# Minibinder edits against a bacterial cyclic nucleotide-binding domain protein

The surface covered by the binder lay mainly along the C-terminal helices of the target, a bacterial cyclic nucleotide-binding domain-containing protein. It was a long stretch of aliphatic and aromatic side chains, bordered by arginines. The 79-residue minibinder met it with two helices and the loop between them.

Target sequence: MDIQRSELLRGVSSDFVKQIRAITVKESYDTGDILFRKGDPAEYLYVLLMGRIKLSLGERKQVVHIVSRSREAFGWSSLVGRKSYAGWAECETPATLQKIDSHKLLKILEKDPVSASAFYRQLAAMLGSRLLQSYSRYEKVFTGKTLI

Starting binder sequence: MSRRSGGRESAAAEARAEARGLAGFVEIMERVLAVAQRRIDAEVERIARQIADVLFNSPDMTNAEKLREMRRLLRRLER

Here is the predicted structure of the unmutated complex.
């Protein structure tokens, strides 16, 4: 099978992609399935292939993002030094995901710093974009425009 | 072409420093998200936008300079 063309893998070496593929598992889920809860061990990075995933944070489990673009990554808590997930991920629709073992990914990143630089650059860009989009959605909800 | 130690060792050190800096950007952005969950107001959005601008729209800054400025902004946000 061709290498998944995730934005996270743009600019990494072909050997890096090969190693990531070897530690990646594809799984399918149903509507309402919980991928992780706040406090769960952060063992996987996820990449969406098809479906919609609801991400929630905080005491009120406020929805902060809908993962809906093919090859969009989420669940990166272990990559930023967290031992557990900071929030919840739930399938809003049936979904197909790639799961990447975070421990093994961190070892691969350590061994190939050039590819790690490309990888972290793409992840930082994705986080920044998501943050700005989340603020637009929060403002919309608070101003009541989404309620109509 | 084989370089003895200086060039190859320096290049590897630069690559590791680059990766570490970019991992730092990821950590800062995740912490910004954590604050945003607790506080939804114009100042939080403004500072978060400034942090994103440093990351994405400051081509003349080094990663070390970006990290320092983003951390400075993050401290204002977390206060």
């Amino acid at each position: 099978m061709d290498i998944q063309r995730s934005e996270l893998l743009r600019g990494v070496s072909s050997d890096f992609v090969k190693q990531i593929r070897a530690i990646t598992v594809k799984e399918s889920y149903d509507t309402g399935d919980i991928l992780f809860r706040k406090g769960d061990p952060a063992e996987y990075l996820y990449v969406l292939l098809m479906g919609r995933i609801k991400l929630s944070l905080g005491e009120r489990k406020q929805v902060v993002h809908i993962v809906s673009r093919s090859r969009e990554a989420f669940g990166w808590s272990s990559l930023v030094g967290r031992k557990s997930y900071a929030g919840w991920a739930e399938c809003e629709t049936p979904a197909t995901l790639q799961k990447i073992d975070s421990h093994k990914l961190l070892k691969i990143l350590e061994k190939d710093p050039v590819s790690a630089s490309a990888f972290y650059r793409q992840l930082a860009a994705m986080l920044g974009s998501r943050l700005l989009q989340s603020y637009s959605r929060y403002e919309k909800v608070f101003t009541g425009k989404t309620l109509i | 072409m084989s370089r003895r130690s200086g060039g190859r060792e320096s290049a590897a050190a630069e690559a590791r420093a680059e990766a570490r800096g970019l991992a730092g950007f990821v950590e800062i952005m995740e912490r910004v998200l954590a604050v945003a969950q607790r506080r939804i107001d114009a100042e939080v959005e403004r500072i978060a936008r400034q942090i994103a601008d440093v990351l994405f729209n400051s081509p003349d800054m080094t990663n070390a300079e970006k990290l320092r400025e983003m951390r400075r902004l993050l401290r204002r946000l977390e206060r």

Every structure and binding outcome described here came from computational prediction, not measurement. Each mutant was made from, and compared with, the working design, meaning the best one up to that point. All edits were to the binder.

## 1. R16H and A23P

Together, R16H and A23P were predicted to diminish binding. In helix 1, R16 had rested against target P113 and A23 against target Y120, but the mutant could not be placed reliably. Proline lacks the amide hydrogen that a helix needs, making A23P a plausible cause, although neither edit was tested alone.

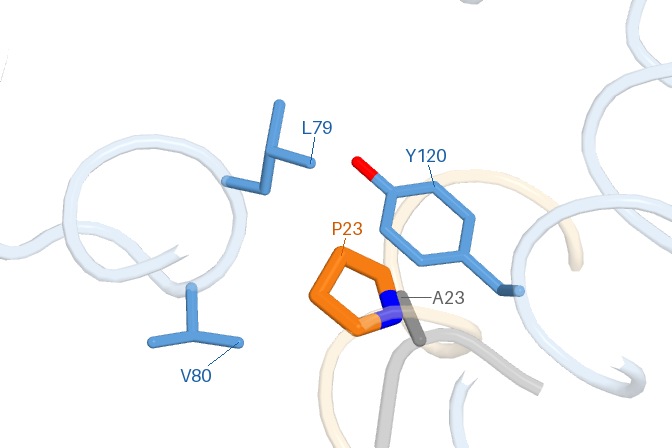
A23P near target L79, V80 and Y120, with the old side chain in gray, the new one in orange and target residues in blue. The close-ups each come from a single predicted structure, whose polar contacts are dashed; some don't hold up in repeat predictions, and the text doesn't count them.

## 2. E45S

With E45S, computed binding went down. E45, in helix 2, had lain against target Y135, and the serine mutant had no dependable binding mode. Serine may have been too short to cover the ring, and it is also less favorable in helices.

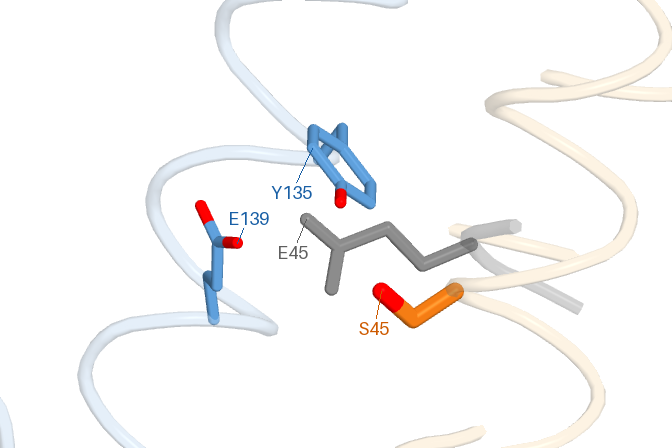
E45S beside target Y135 and E139.

## 3. E45V and R49V

The pair E45V and R49V was predicted to diminish binding sharply. E45 had touched target Y135, while R49 had no consistent partner, and the mutant's placement was uncertain. Two β-branched residues a turn apart may have destabilized helix 2, but their separate effects were unknown.

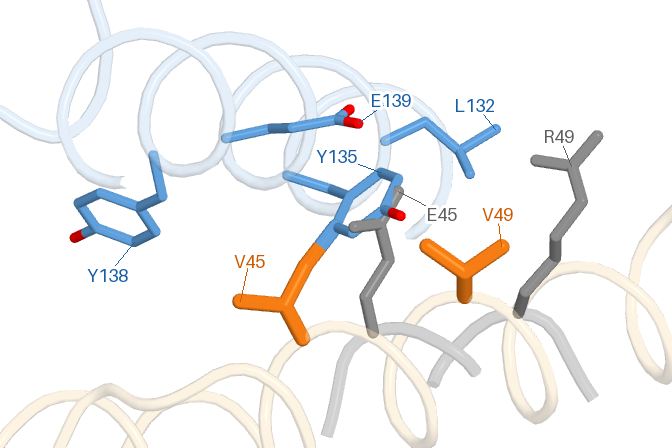
E45V and R49V with target L132, Y135, Y138 and E139.

## 4. A15V and E30K

Computed binding fell when A15V and E30K were combined in helix 1. A15 had sat against target P113 and V114, its backbone hydrogen-bonded to target S117, and E30 had formed a salt bridge with target R82. No trustworthy complex emerged. Valine could have crowded a close fit, or lysine could have repelled the arginine.

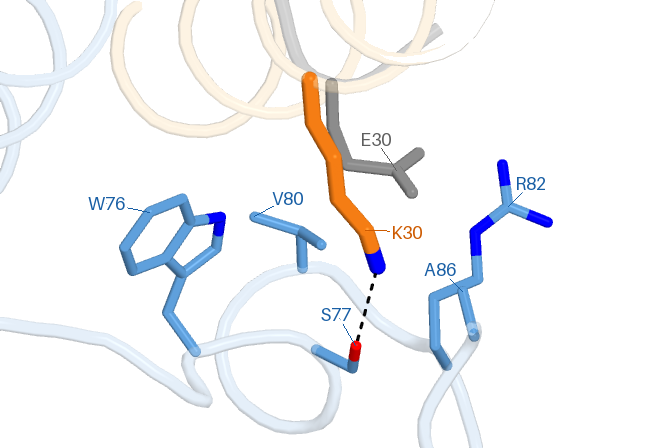
E30K among target W76, S77, V80, R82 and A86.

## 5. L33M

L33M was predicted to diminish binding. The helix 1 leucine had nestled against target R130 and L131, whereas the methionine mutant did not settle convincingly on the target. Both side chains are hydrophobic, so leucine's branched, less flexible shape may have mattered.

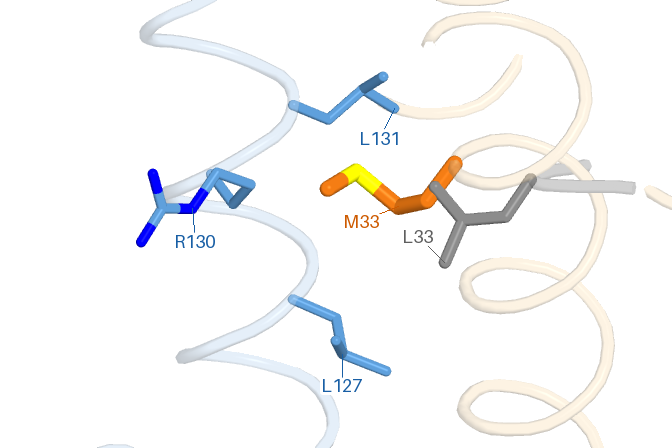
L33M beside target L127, R130 and L131.

## 6. M29L and I40Q

M29L with I40Q was predicted to boost binding. In helix 1, M29 had contacted target L127, and leucine reached target A124 and G128 as well. In the loop, I40 had leaned on target Y138 and F142, while glutamine instead hydrogen-bonded to target Q62. Either a snugger hydrophobic fit or the new polar contact could have helped. Both edits were carried into the working design.

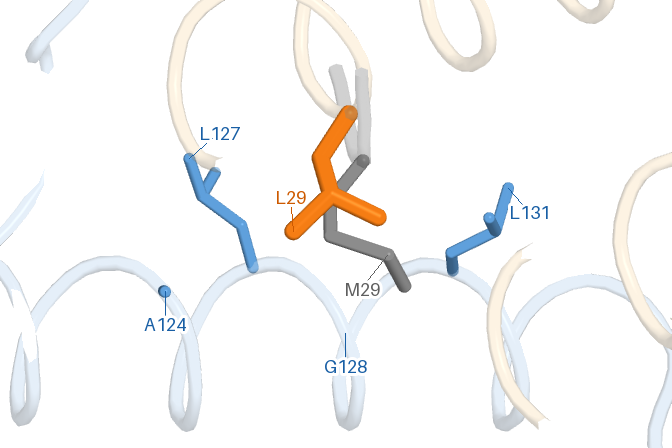
M29L with target A124, L127, G128 and L131.

## 7. A19Q and E27L

For A19Q plus E27L, computed binding went down. In helix 1, glutamine kept alanine's contact with target A116 and added target Y120, and leucine settled against target V80, which E27 had only grazed. Binder A15 gained a backbone hydrogen bond to target S117, and binder R49 a salt bridge to target E139. However, binder E30 lost its close fit with target V80 and R82. These mixed changes gave no clear explanation.

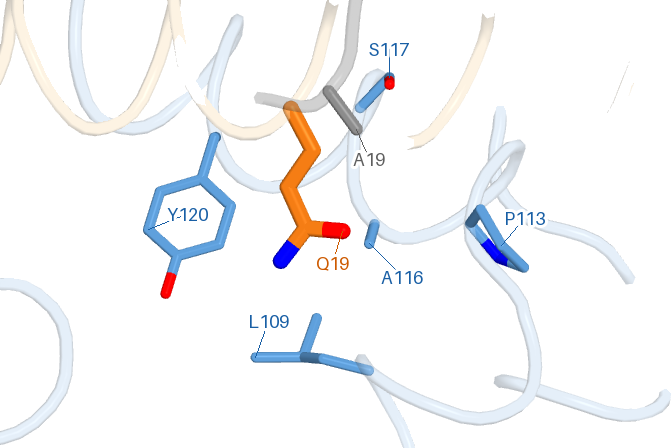
A19Q near target L109, P113, A116, S117 and Y120.

## 8. A12I and A34H

A12I and A34H were together predicted to diminish binding. These helix 1 alanines had only brushed target P113 and R82, respectively. Isoleucine met target P113, A116 and Y120, and histidine met target Q62, but the binder sat differently. The added bulk may have pushed it into a less favorable arrangement.

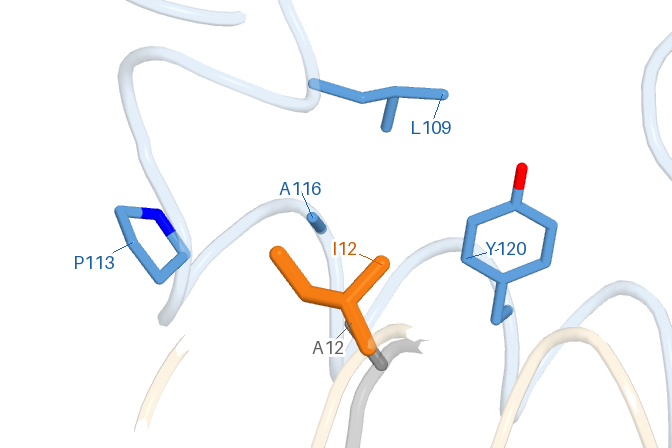
A12I with target L109, P113, A116 and Y120, the old binder overlaid on the new pose.

## 9. E45Q

Computed binding dropped with E45Q. Glutamine lay against target Y135 just as glutamate had, so the contacts did not explain the loss. Since serine had also fared poorly, glutamate's charge may have contributed, perhaps by stabilizing helix 2 itself.

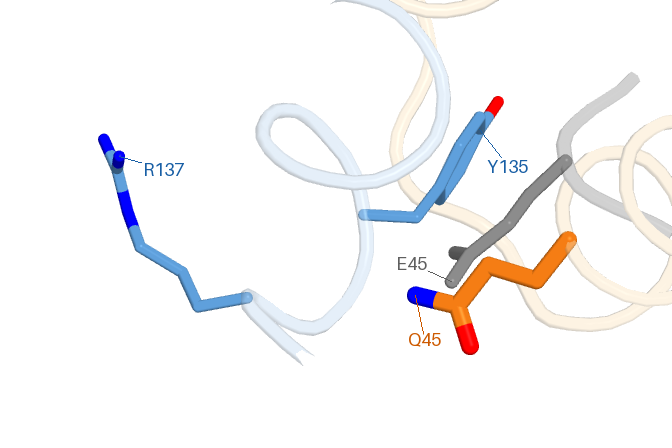
E45Q near target Y135 and R137.

## 10. A23V

A23V was predicted to diminish binding. Valine retained alanine's contact with target Y120, but binder E30 slipped away from target V80. Like proline, valine is bulkier than alanine and less suited to a helix, which suggested that this spot needed a small, helix-friendly residue.

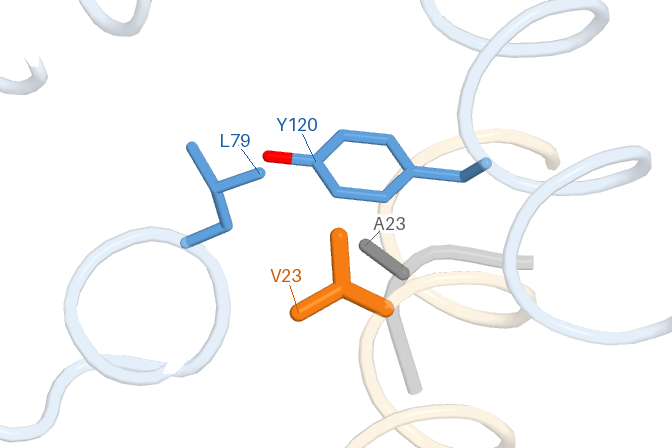
A23V beside target L79 and Y120.

## 11. E30Q

E30Q left computed binding essentially unchanged and was not kept. Glutamine gave up the salt bridge to target R82 and the contact with target V80, but preserved a hydrogen bond to target S77 and lay against target W76. Binder A15 gained a backbone hydrogen bond to target S117, and binder R49 a salt bridge to target E139. The R82 salt bridge thus seemed replaceable.

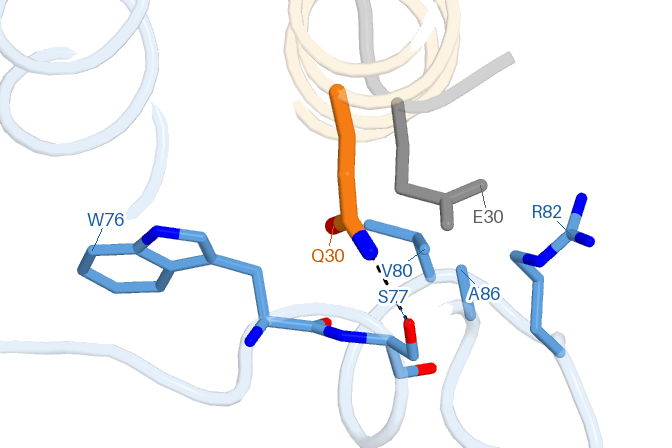
E30Q among target W76, S77, V80, R82 and A86.

## 12. A52Y

With A52Y, computed binding went up substantially. Alanine, in helix 2, had touched target L132, and tyrosine covered target G128 too. Glycine has no side chain, so it probably left a hollow that a flat ring could fill. Binder R49 also gained a backbone hydrogen bond to target Y135, while binder E18, A19 and L22 lost contact with target S117, A116 and Y120, respectively. A52Y joined the working design.

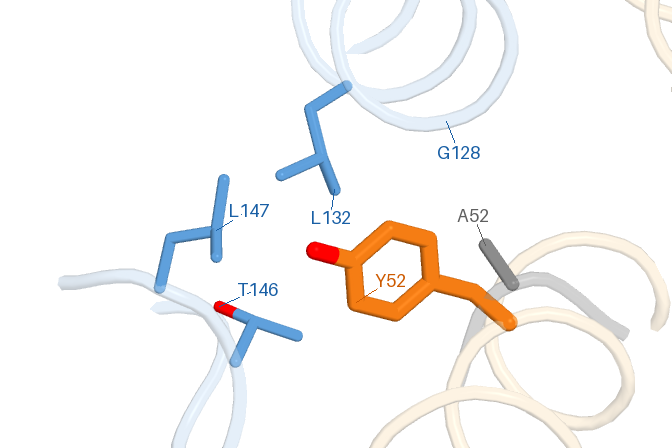
A52Y with target G128, L132, T146 and L147.

## 13. A19S and F56N

The combination of A19S and F56N was predicted to diminish binding. Serine kept alanine's contact with target P113 and backbone hydrogen bond to target S117, and fitted against target A116 and S117 besides. In helix 2, F56 had covered target A125 and G128, but asparagine found no lasting partner. Losing the ring was the likelier cause, although it was not isolated.

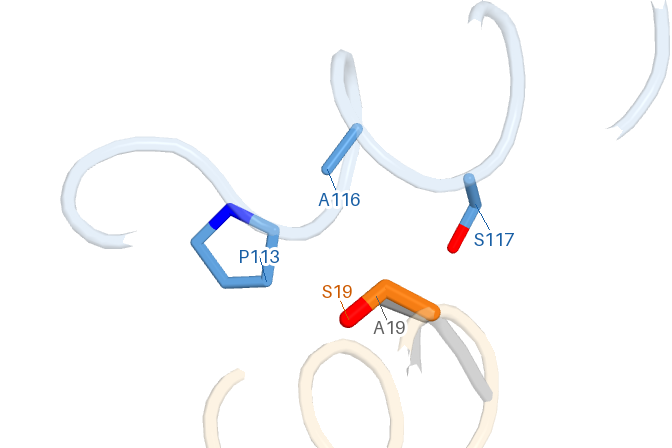
A19S beside target P113, A116 and S117.

## 14. E27D

Computed binding went down with E27D. Aspartate still touched target V80 and gained a salt bridge to target R82, while binder A19 moved from target P113 to A116 and binder L22 regained target Y120. However, binder E30 lost its close fit with target V80 and R82, and binder R31 came near that arginine. Repulsion between the positive charges may have offset the new bridge.

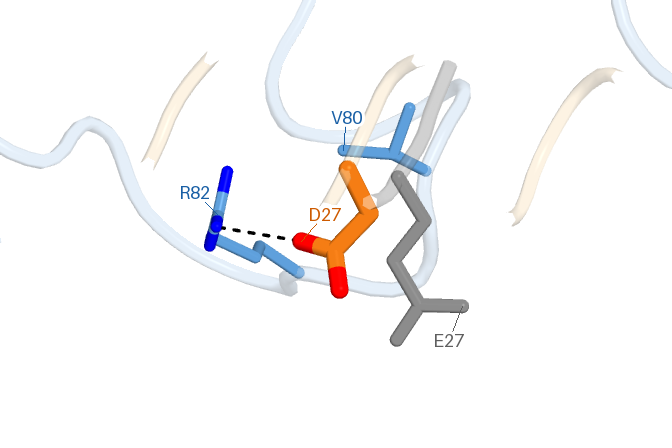
E27D beside target V80 and R82.

## 15. E18D and E30D

E18D with E30D made little difference to computed binding, and neither was adopted. In helix 1, D18 traded the salt bridge with target R121 for a hydrogen bond to target S117. D30 kept the bridge to target R82 and hydrogen-bonded to target W76. Binder A19 regained target A116, but binder V26 lost target Y120 and L127, and binder R49 its hydrogen bond to target Y135. Gains and losses apparently balanced.

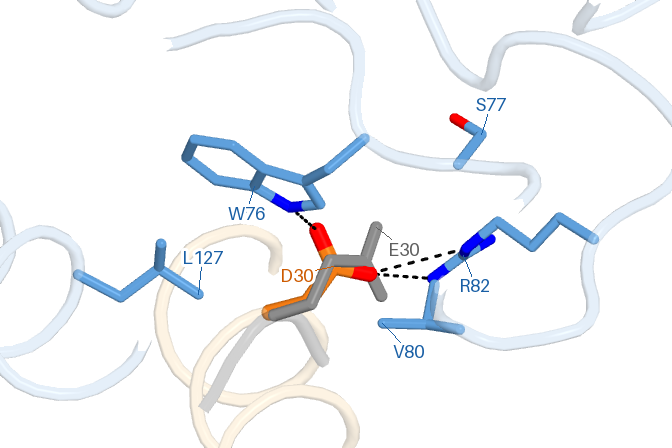
E30D among target W76, S77, V80, R82 and L127.

## 16. E27Y

E27Y was predicted to diminish binding. Where glutamate had touched target V80, tyrosine spread across target L79, V80 and G81, and the binder shifted to another arrangement. Broader contact here brought no benefit, possibly because the ring did not fit the original placement.

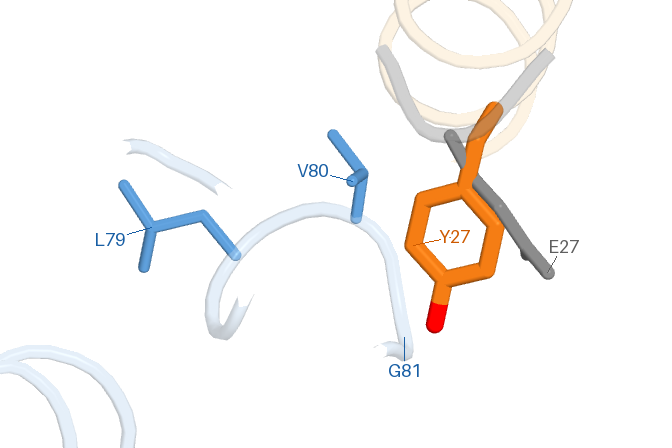
E27Y with target L79, V80 and G81.

## What the predictions favored

The best design overall was mutant 12, carrying M29L, I40Q and A52Y. Its interface was modelled with confidence, and its computed binding was far better than at the start.

Final binder sequence: MSRRSGGRESAAAEARAEARGLAGFVEILERVLAVAQRRQDAEVERIARQIYDVLFNSPDMTNAEKLREMRRLLRRLER

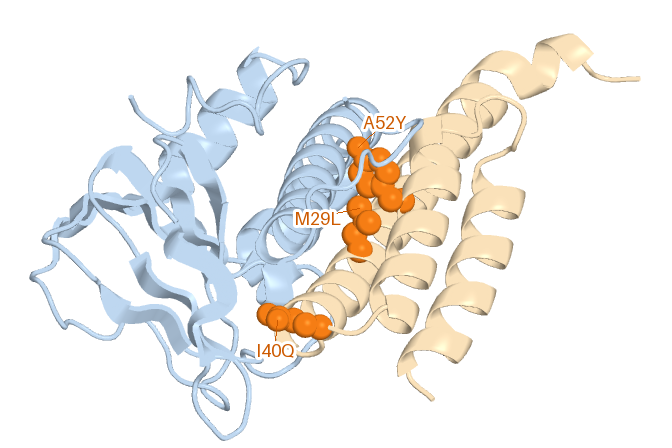
The whole final complex, with the target in pale blue, the binder in pale orange and side chains that differ from the start as orange spheres.

The predictions favored hydrophobic cover along the target helix from Y120 to Y135. Binder V26, L29, V32, L33 and A48 supplied aliphatic contacts, with leucine preferred to methionine at 33. Binder Y52 and F56 supplied rings over target G128 and its neighbors, and Y52 gave the clearest gain from a single edit. L29 and the polar loop residue Q40 were supported only as a pair.

Alanine was favored at binder position 23, and glutamate at 27 and 45, even though E45 ended up near the like-charged target E139. Binder positions 18 and 30 were more forgiving: 30 accepted glutamine, and the two accepted aspartate together.

The predictions argued against valine at binder position 23 and, less certainly because the edits were paired, against proline there, valines at 45 and 49, lysine at 30, asparagine at 56 and extra bulk at 12, 15, 19 or 34. Added contacts at the rim did not help when they displaced the binder.